# A nanobody at the strand edge of a TusA-related sulfurtransferase

The starting design is a 113-residue nanobody that lies along a strand of its target, a TusA-related sulfurtransferase from Gammaproteobacteria. Every structure and binding outcome described here comes from computation rather than measurement.

Target: MQRVHKLRDIIRASIDQREAFQNNPVSDLNSPTANLEIDARGLACPMPLLKAKQGLSRLDAGQRLRLLATDPGSERDFKTFVKLSEHTLIAFNKQDDVFEYLLEKGEYTSQ

Starting binder: DVQLQASGGGSVQAGGSLRLSCVASQNISSLPAIGWYRQVPGSQRERVALIDAAGISYAGSVEGRFTISRDNAKNSIYLQMNNLKPEDSAVYYCRAITGGSYWGQGTQVTVSS

In silico complex, binder last:
């Protein structure tokens, strides 16, 4: 078995690489946390982006959404969406055909 | 905690240029996002230019005229504003995003017709 882990392990490994070695994440300014998590794996575009838009509508400005997707077209969708909005792409990760997007809701959304 | 100091605002005639600067109290090279916003009194604050994980983006109204840049050695970002228009008049703010969001004090830009 290659060193690839389950999705939860992959996300944890990505978070650990942002912080010092192998500690439980401590919520701080450099450790991104999400107020809402959405699993959109297995969904074809544009469904991952549509679910992200629905999730963002439930958040206040400054809150964060983490979304997982497997359709490689989601990268273009999310990056284009963020560039045309007040939202911010805080982090983008790809591991074993799973894409992770960490978005922060902007103060003013264009819809 | 990030402290930001914006400067470089002023008055200029339409068609003119200004360069805004924003100095951060700590290293900006590791920040997830940093950029410029503006606000006209009575209006919502709008994004002007941002550097984040999607790359560099601009508001449609300033694209082609404004350029964001950064100098990691000086912990600074800049906004070069060319071909300024009266509608660009606003208070400009720099913003850093890490675990939280941090705003500088604004710098006034006034463009006369």
């Amino acid at each position: 078995m290659q060193r690839v882990h389950k999705l939860r392990d992959i996300i944890r490994a990505s978070i650990d690489q942002r912080e010092a070695f192998q500690n439980n994440p401590v919520s701080d300014l450099n450790s991104p946390t999400a107020n809402l998590e959405i699993d959109a794996r297995g969904l074809a575009c544009p469904m991952p982006l549509l679910k992200a838009k629905q999730g963002l509508s439930r958040l206040d400005a400054g809150q964060r959404l983490r979304l997982l997707a497997t359709d490689p077209g989601s990268e273009r969708d999310f990056k284009t969406f963020v560039k045309l909005s007040e939202h911010t792409l805080i982090a983008f990760n790809k591991q074993d055909d799973v894409f992770e997007y960490l978005l922060e809701k902007g103060e003013y959304t264009s819809q | 905690d990030v402290q930001l100091q914006a400067s470089g605002g002023g008055s200029v005639q339409a068609g003119g240029s200004l360069r805004l600067s924003c100095v951060a109290s700590q290293n900006i090279s590791s920040l997830p996002a940093i950029g410029w916003y503006r606000q006209v009194p009575g209006s919502q604050r709008e994004r002007v230019a941002l550097i984040d994980a999607a790359g560099i983006s601009y508001a449609g109204s300033v694209e082609g005229r404004f350029t964001i840049s950064r100098d990691n050695a000086k912990n600074s970002i800049y906004l070069q504003m060319n071909n300024l228009k009266p509608e660009d008049s606003a208070v400009y703010y720099c913003r850093a995003i890490t675990g939280g969001s941090y705003w500088g004090q604004g710098t006034q830009v006034t463009v006369s017709s």

Residues are numbered sequentially along each chain, without an antibody numbering scheme. The binder's CDR2 meets the target strand running from T88 to F92, as well as K79 and K83 on a neighboring helix. Binder P32, in CDR1, rests on target I90, while CDR3 reaches target I90, R64 and E104. From the framework, binder R47 hydrogen-bonds to the backbone of the target loop at S85 and H87. Each round alters the current lead, the best design so far, and is compared with it.

## The three binding loops

Round 1 makes the change G99->M, which is predicted to make the binder stick to the target much less tightly. The backbone of binder G99 hydrogen-bonds to target R64, but with methionine no reliable pose emerges. A long side chain may not fit here, or may disturb the turn of CDR3. The starting design remains the lead.

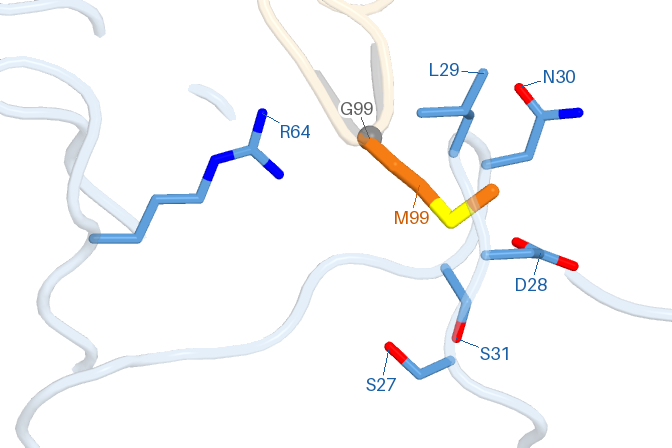
G99->M laid onto the earlier pose near target D28, L29 and R64, with the old side chain gray, the new one orange and target residues blue. Each close-up shows one of several predicted models, with close polar atoms joined by dashes; some don't hold up in repeat predictions, and the text doesn't count them.

In round 2, A53->P and I97->G together are predicted to disfavor binding. Binder A53 pairs its backbone with target L89 and packs against L89 and A91, while binder I97 rests on target I90. The variant sits differently, with P53 just brushing target P46 and D77, and G97 grazing target T80 and L84. Proline lacks a backbone NH and glycine offers no side chain for packing, so either could be responsible. Neither is kept.

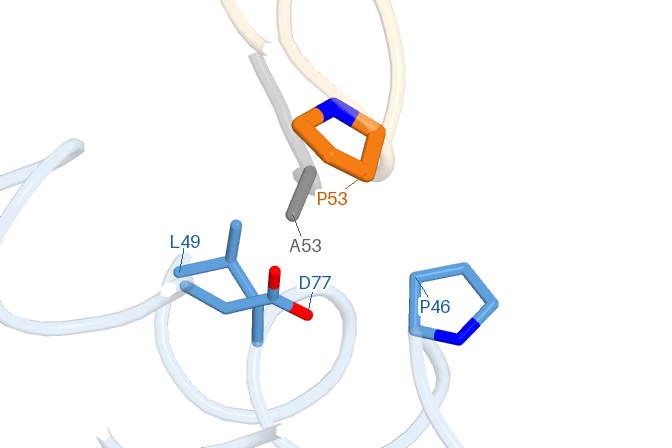
A53->P near target P46, L49 and D77, with the old binder laid onto the new pose.

Round 3 pairs P32->L with A54->G, and the modelled complex is destabilized. In a shifted pose, binder L32 keeps the contact with target I90 and adds one with the target's own P32. Binder A54 packs against target K79, K83 and L89, with a backbone hydrogen bond to K83, whereas glycine only skims K79 and L89. The lost methyl group may matter, but the effects cannot be separated. The lead stands.

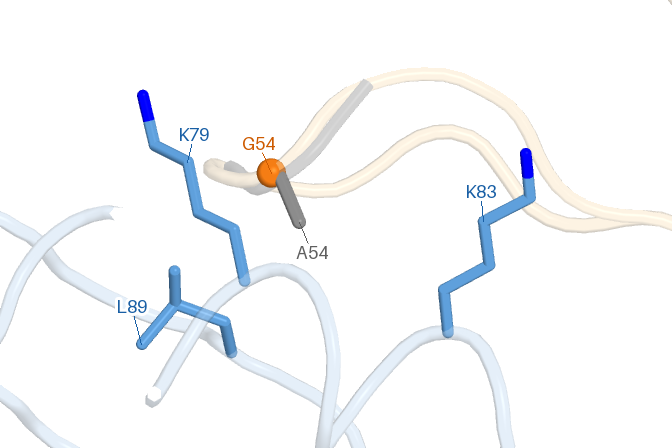
A54->G beside target K79, K83 and L89.

Round 4 tries P32->I, and the binder is expected to hold the target far less tightly. The proline's contact with target I90 gives way to an uncertain pose. Isoleucine is hydrophobic too, so the ring's compact shape or its restraint on CDR1 is probably what counts. Proline stays.

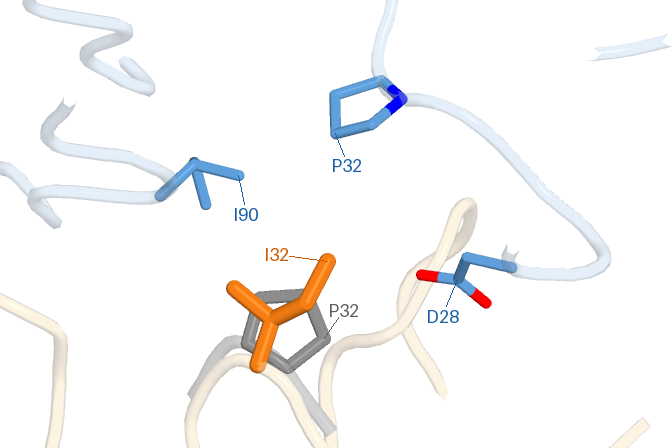
The binder's P32->I near target D28, P32 and I90.

## The strand edge and its flanks

In round 5, D52->T within CDR2 strongly disfavors predicted binding. Binder D52 lies against target T88 and L89 and hydrogen-bonds to the L89 backbone; with threonine, the binder has no dependable placement. An exposed strand edge offers backbone groups at fixed positions, and a branched hydroxyl side chain may be unable to meet them as the carboxylate does. The change is dropped.

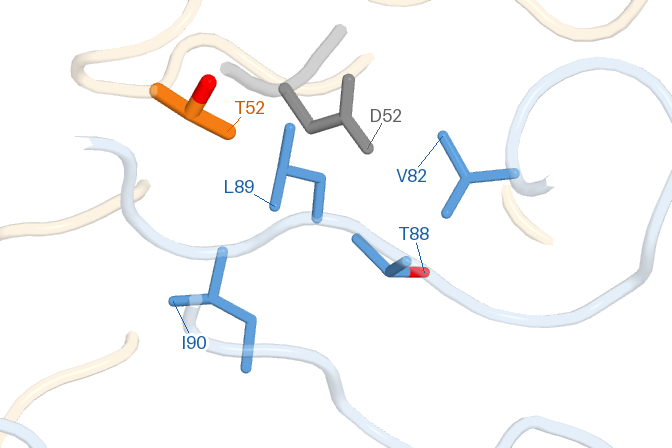
D52->T beside target V82, T88, L89 and I90.

Round 6, R95->L, leaves the computed stability of the complex about the same. Binder R95 forms a salt bridge with target E104, while leucine finds no lasting partner. The pose shifts, and binder R47 trades its hydrogen bond to the target backbone at S85 for one at E86. The salt bridge appears dispensable in this setting, but the lead retains arginine.

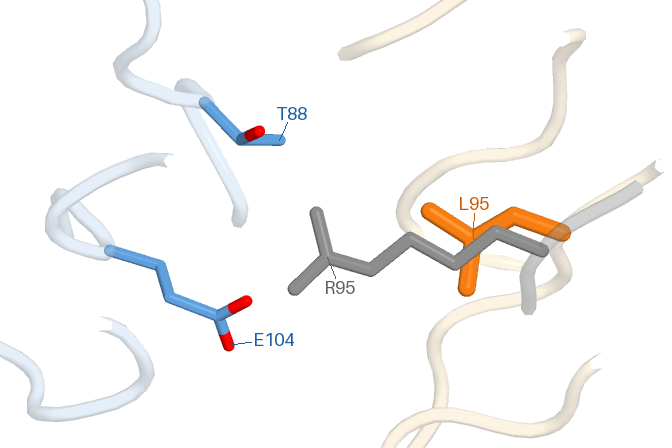
R95->L near target T88 and E104.

Round 7 brings S57->D, which is predicted to loosen the binder's grip greatly. Binder S57 sits against target K83, and the aspartate variant has no trustworthy pose. A nearby lysine might seem to invite an acid, but the space may be too tight, or the charge too close to binder D52. Serine stays.

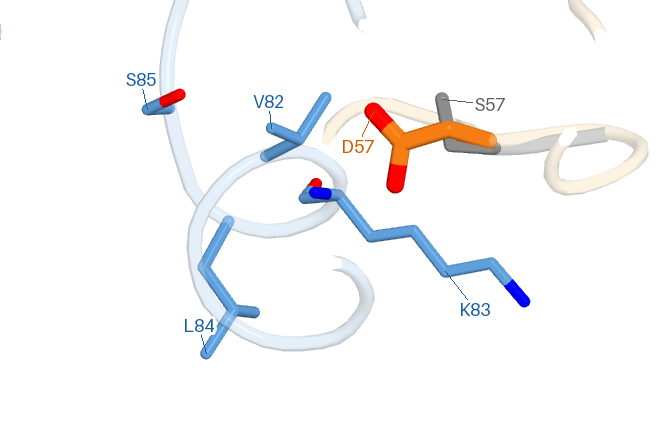
S57->D laid onto the earlier pose, near target V82, K83, L84 and S85.

In round 8, L50->G works against binding in the prediction. Binder L50 covers target T88, whereas glycine makes no consistent contact and the pose moves. Leucine probably supplies useful nonpolar packing against the threonine, and the lead keeps it.

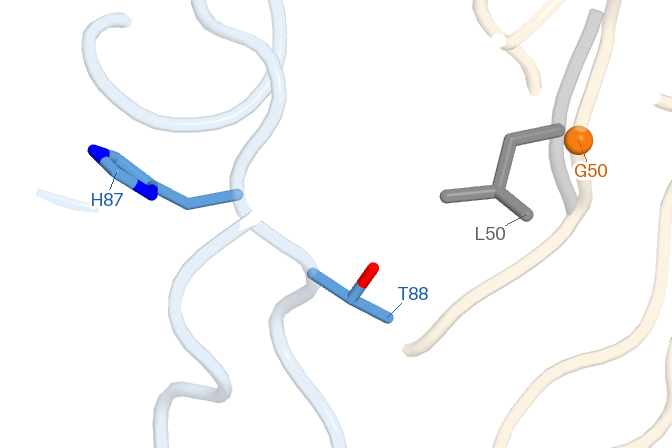
L50->G beside target H87 and T88.

## CDR3 and its surroundings

Round 9 introduces I97->H, which stabilizes the modelled complex. Where isoleucine packs on target I90, histidine packs on target T88 and hydrogen-bonds to target E104. As the pose adjusts, binder R47 gains a hydrogen bond to the target's E86 backbone, while binder R95 loses its salt bridge to E104 and binder T98 its backbone bond to target R64. A ring that can both pack and donate a hydrogen bond seems to suit this border between nonpolar and acidic surface. This variant becomes the current lead.

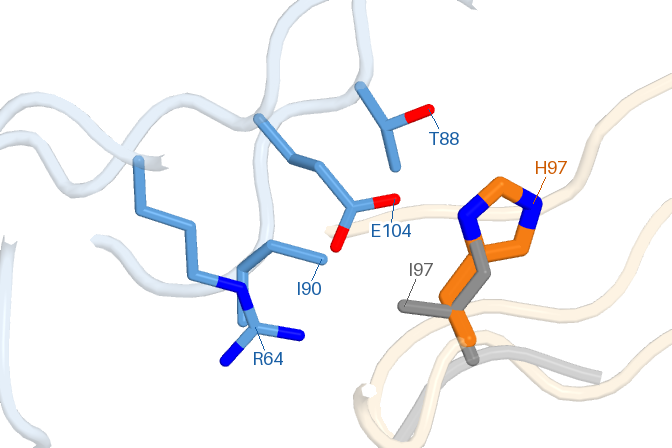
I97->H among target R64, T88, I90 and E104.

Round 10 makes I28->V in CDR1, and the binder is predicted to stick more tightly. Neither residue has a steady contact with the target, although the salt bridge from binder R95 to target E104 returns. The effect is presumably indirect, since the contacts do not show how a smaller side chain here produces it. V28 joins H97 in the current lead.

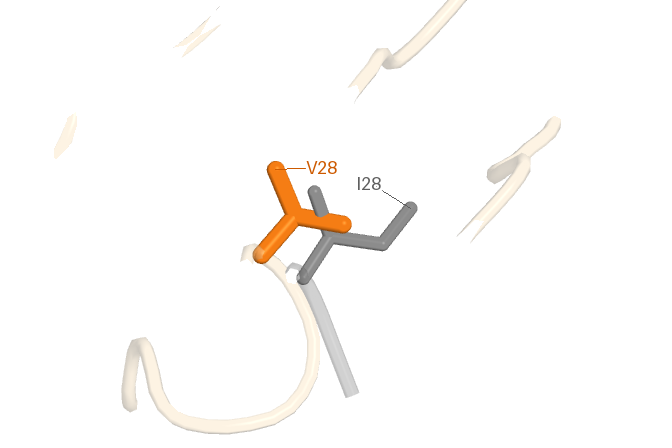
I28->V, with no target residue close enough to be drawn.

In round 11, I56->Q and T98->R together have a roughly neutral influence on predicted binding. Binder position 56 only grazes target K83, before and after. Binder T98 lightly touches target R64, while R98 has no settled contact in the shifted pose. Neither new side chain finds a firm partner, and neither is adopted in this round.

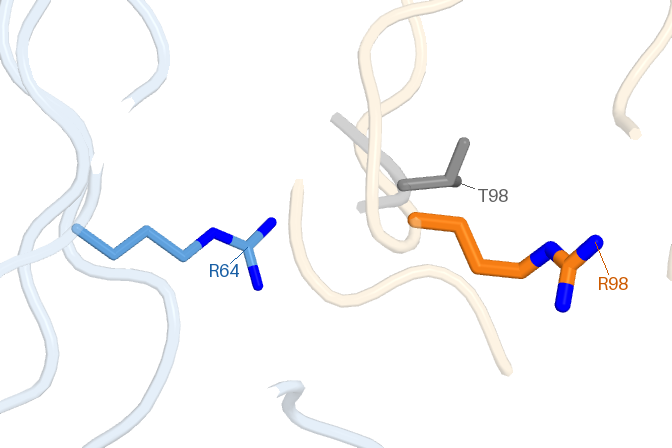
T98->R near target R64.

Round 12, G99->S, leaves the modelled complex essentially as stable as before. Serine, like glycine in the current lead, only brushes target R64, though binder T98 regains its backbone hydrogen bond to that arginine. Set beside the methionine result, this suggests that the position has room for a small side chain. The lead is unchanged.

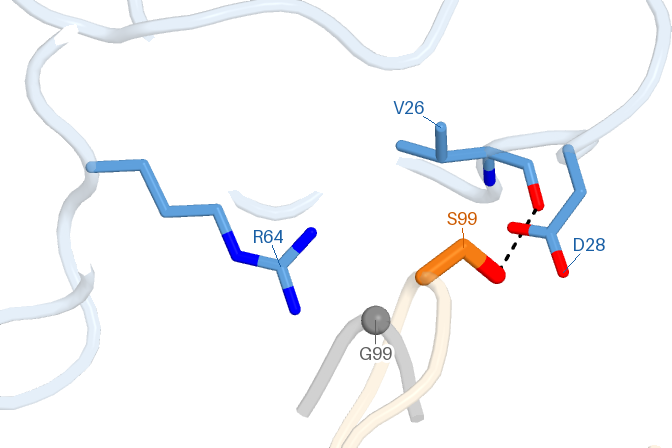
G99->S near target V26, D28 and R64.

## Along the strand and helix

Round 13 combines D52->T with H97->V, and predicted binding is much weaker. In the lead, binder D52 bonds to the backbone of target L89 and binder H97 to target E104; the variant cannot be placed with confidence. Valine has no polar group for E104, but D52->T alone was already very damaging, so valine's share is unknown. Both changes are discarded.

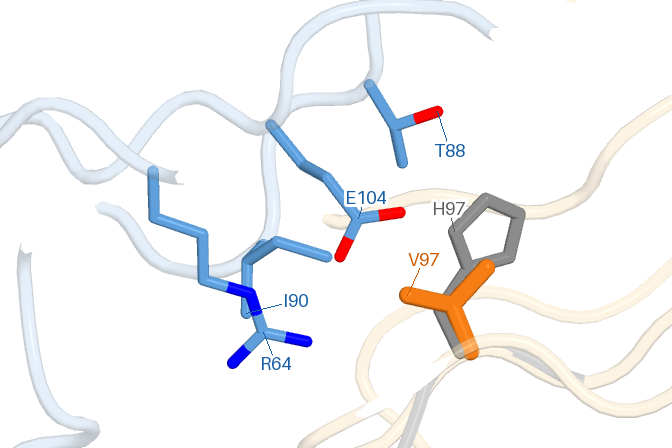
H97->V laid onto the earlier pose, near target R64, T88, I90 and E104.

In round 14, S57->Q within CDR2 is computed to disfavor binding. Glutamine still lies against target K83, but the pose shifts. Binder A54 loses its packing on K83, binder R45 its packing on target Y108, and binder R95 a salt bridge to target E107. With both aspartate and glutamine faring worse than serine, limited room beside the helix is a plausible explanation. The lead keeps S57.

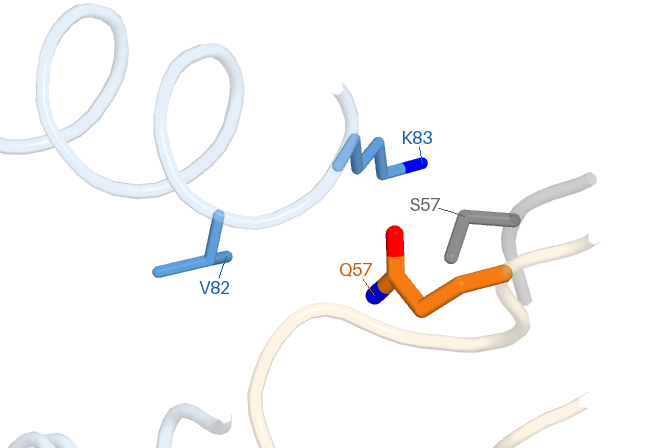
S57->Q beside target V82 and K83.

Round 15 tests D52->E, which greatly destabilizes the predicted complex. The aspartate's fit against target T88 and L89 is replaced by no clear pose. Glutamate preserves the charge and adds only a methylene, so this result and the threonine one point to a need for precise reach and shape. D52 remains.

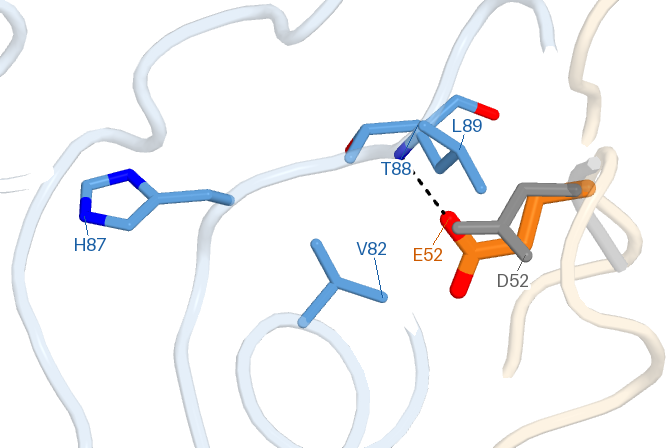
D52->E near target V82, H87, T88 and L89.

In round 16, A53->V is expected to make the binder cling far less tightly. Valine retains alanine's backbone bond to target L89 and its packing on L89 and A91, and even reaches target F92. These contacts do not explain the loss, though a branched side chain might strain the close pairing. Alanine is retained.

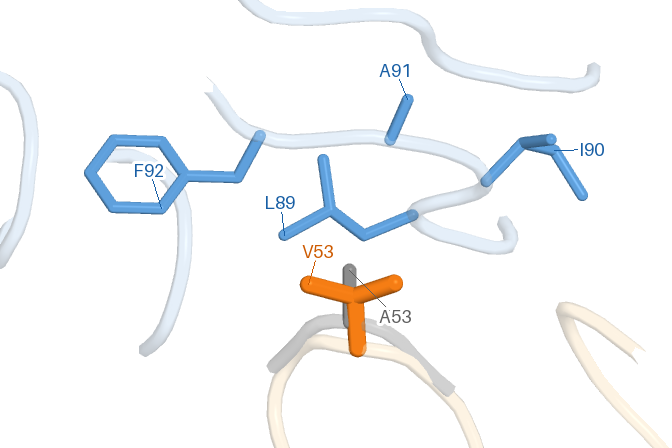
A53->V along target L89, I90, A91 and F92.

## CDR1 and the CDR3 tip

In round 17, A33->T in CDR1 weighs heavily against predicted binding. Binder A33 barely reaches target T88 and I90, whereas threonine packs on I90 and hydrogen-bonds to its backbone. The pose shifts, however, parting binder P32 from target I90 and binder R45 from target Y108. The new bond seems to come at the expense of the wider fit, and the change is set aside.

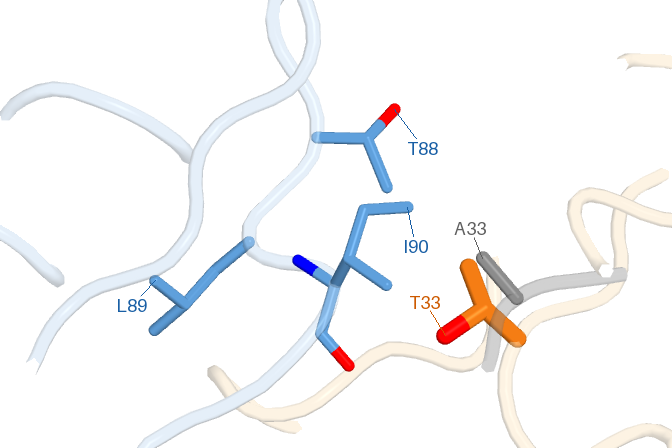
A33->T near target T88, L89 and I90, with the old binder laid onto the new pose.

Round 18 joins T98->R with G99->S, and the computed complex becomes more stable. Binder T98 only skims target R64, but R98 hydrogen-bonds to it through the backbone; position 99 stays in light contact with R64. Serine alone was neutral, as was arginine alongside I56->Q, so the pair may work together to shape the loop. No contact is attributed specifically to the arginine's charge. Both changes enter the lead.

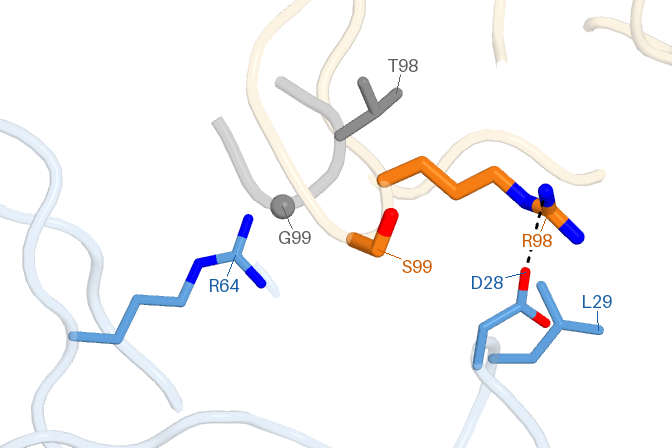
T98->R and G99->S near target D28, L29 and R64.

## What the target asks of a binder

The best design overall carries I28->V, I97->H, T98->R and G99->S. Its interface is modelled with confidence, and it is predicted to bind far better than the starting design.

Final binder: DVQLQASGGGSVQAGGSLRLSCVASQNVSSLPAIGWYRQVPGSQRERVALIDAAGISYAGSVEGRFTISRDNAKNSIYLQMNNLKPEDSAVYYCRAHRSGSYWGQGTQVTVSS

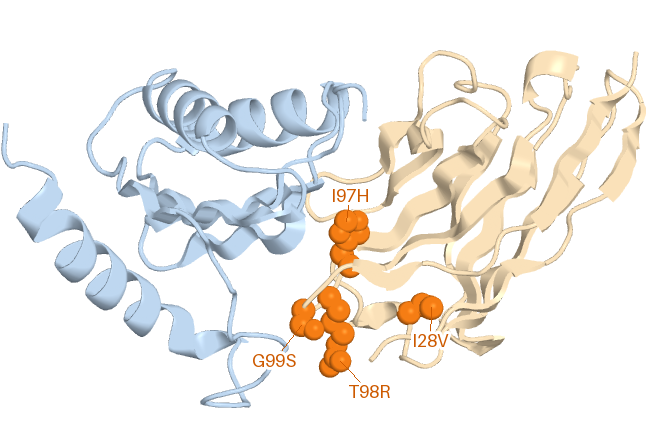
The whole final complex, with the target pale blue, the binder pale orange and the side chains that differ from the start as orange spheres.

The predictions favor a close fit of CDR2 to the target's T88 to A91 strand edge. On the binder, that means leucine at 50 over target T88, aspartate at 52 for the backbone of target L89, and alanine at 53 for backbone pairing. Against the helix at target K83, they favor serine at 57 and are consistent with keeping alanine at 54. In CDR1, they prefer proline at 32 and alanine at 33 beside target I90, with valine at 28 away from the contact surface. Binder R47, never varied, holds the target loop from S85 to H87.

CDR3 is where the predictions allow most freedom. They favor histidine at 97, which in the final model packs on target T88 and I90 and bonds to E104, and the R98 and S99 pair beside target R64. The salt bridge from binder R95 is present but may be optional. They advise against bulk at 99, larger side chains at 33, 53 or 57, stripping the side chain from 50, and even conservative replacements at 52. An added contact is no sure gain on this surface, where the predictions favor preserving the existing fit along the strand.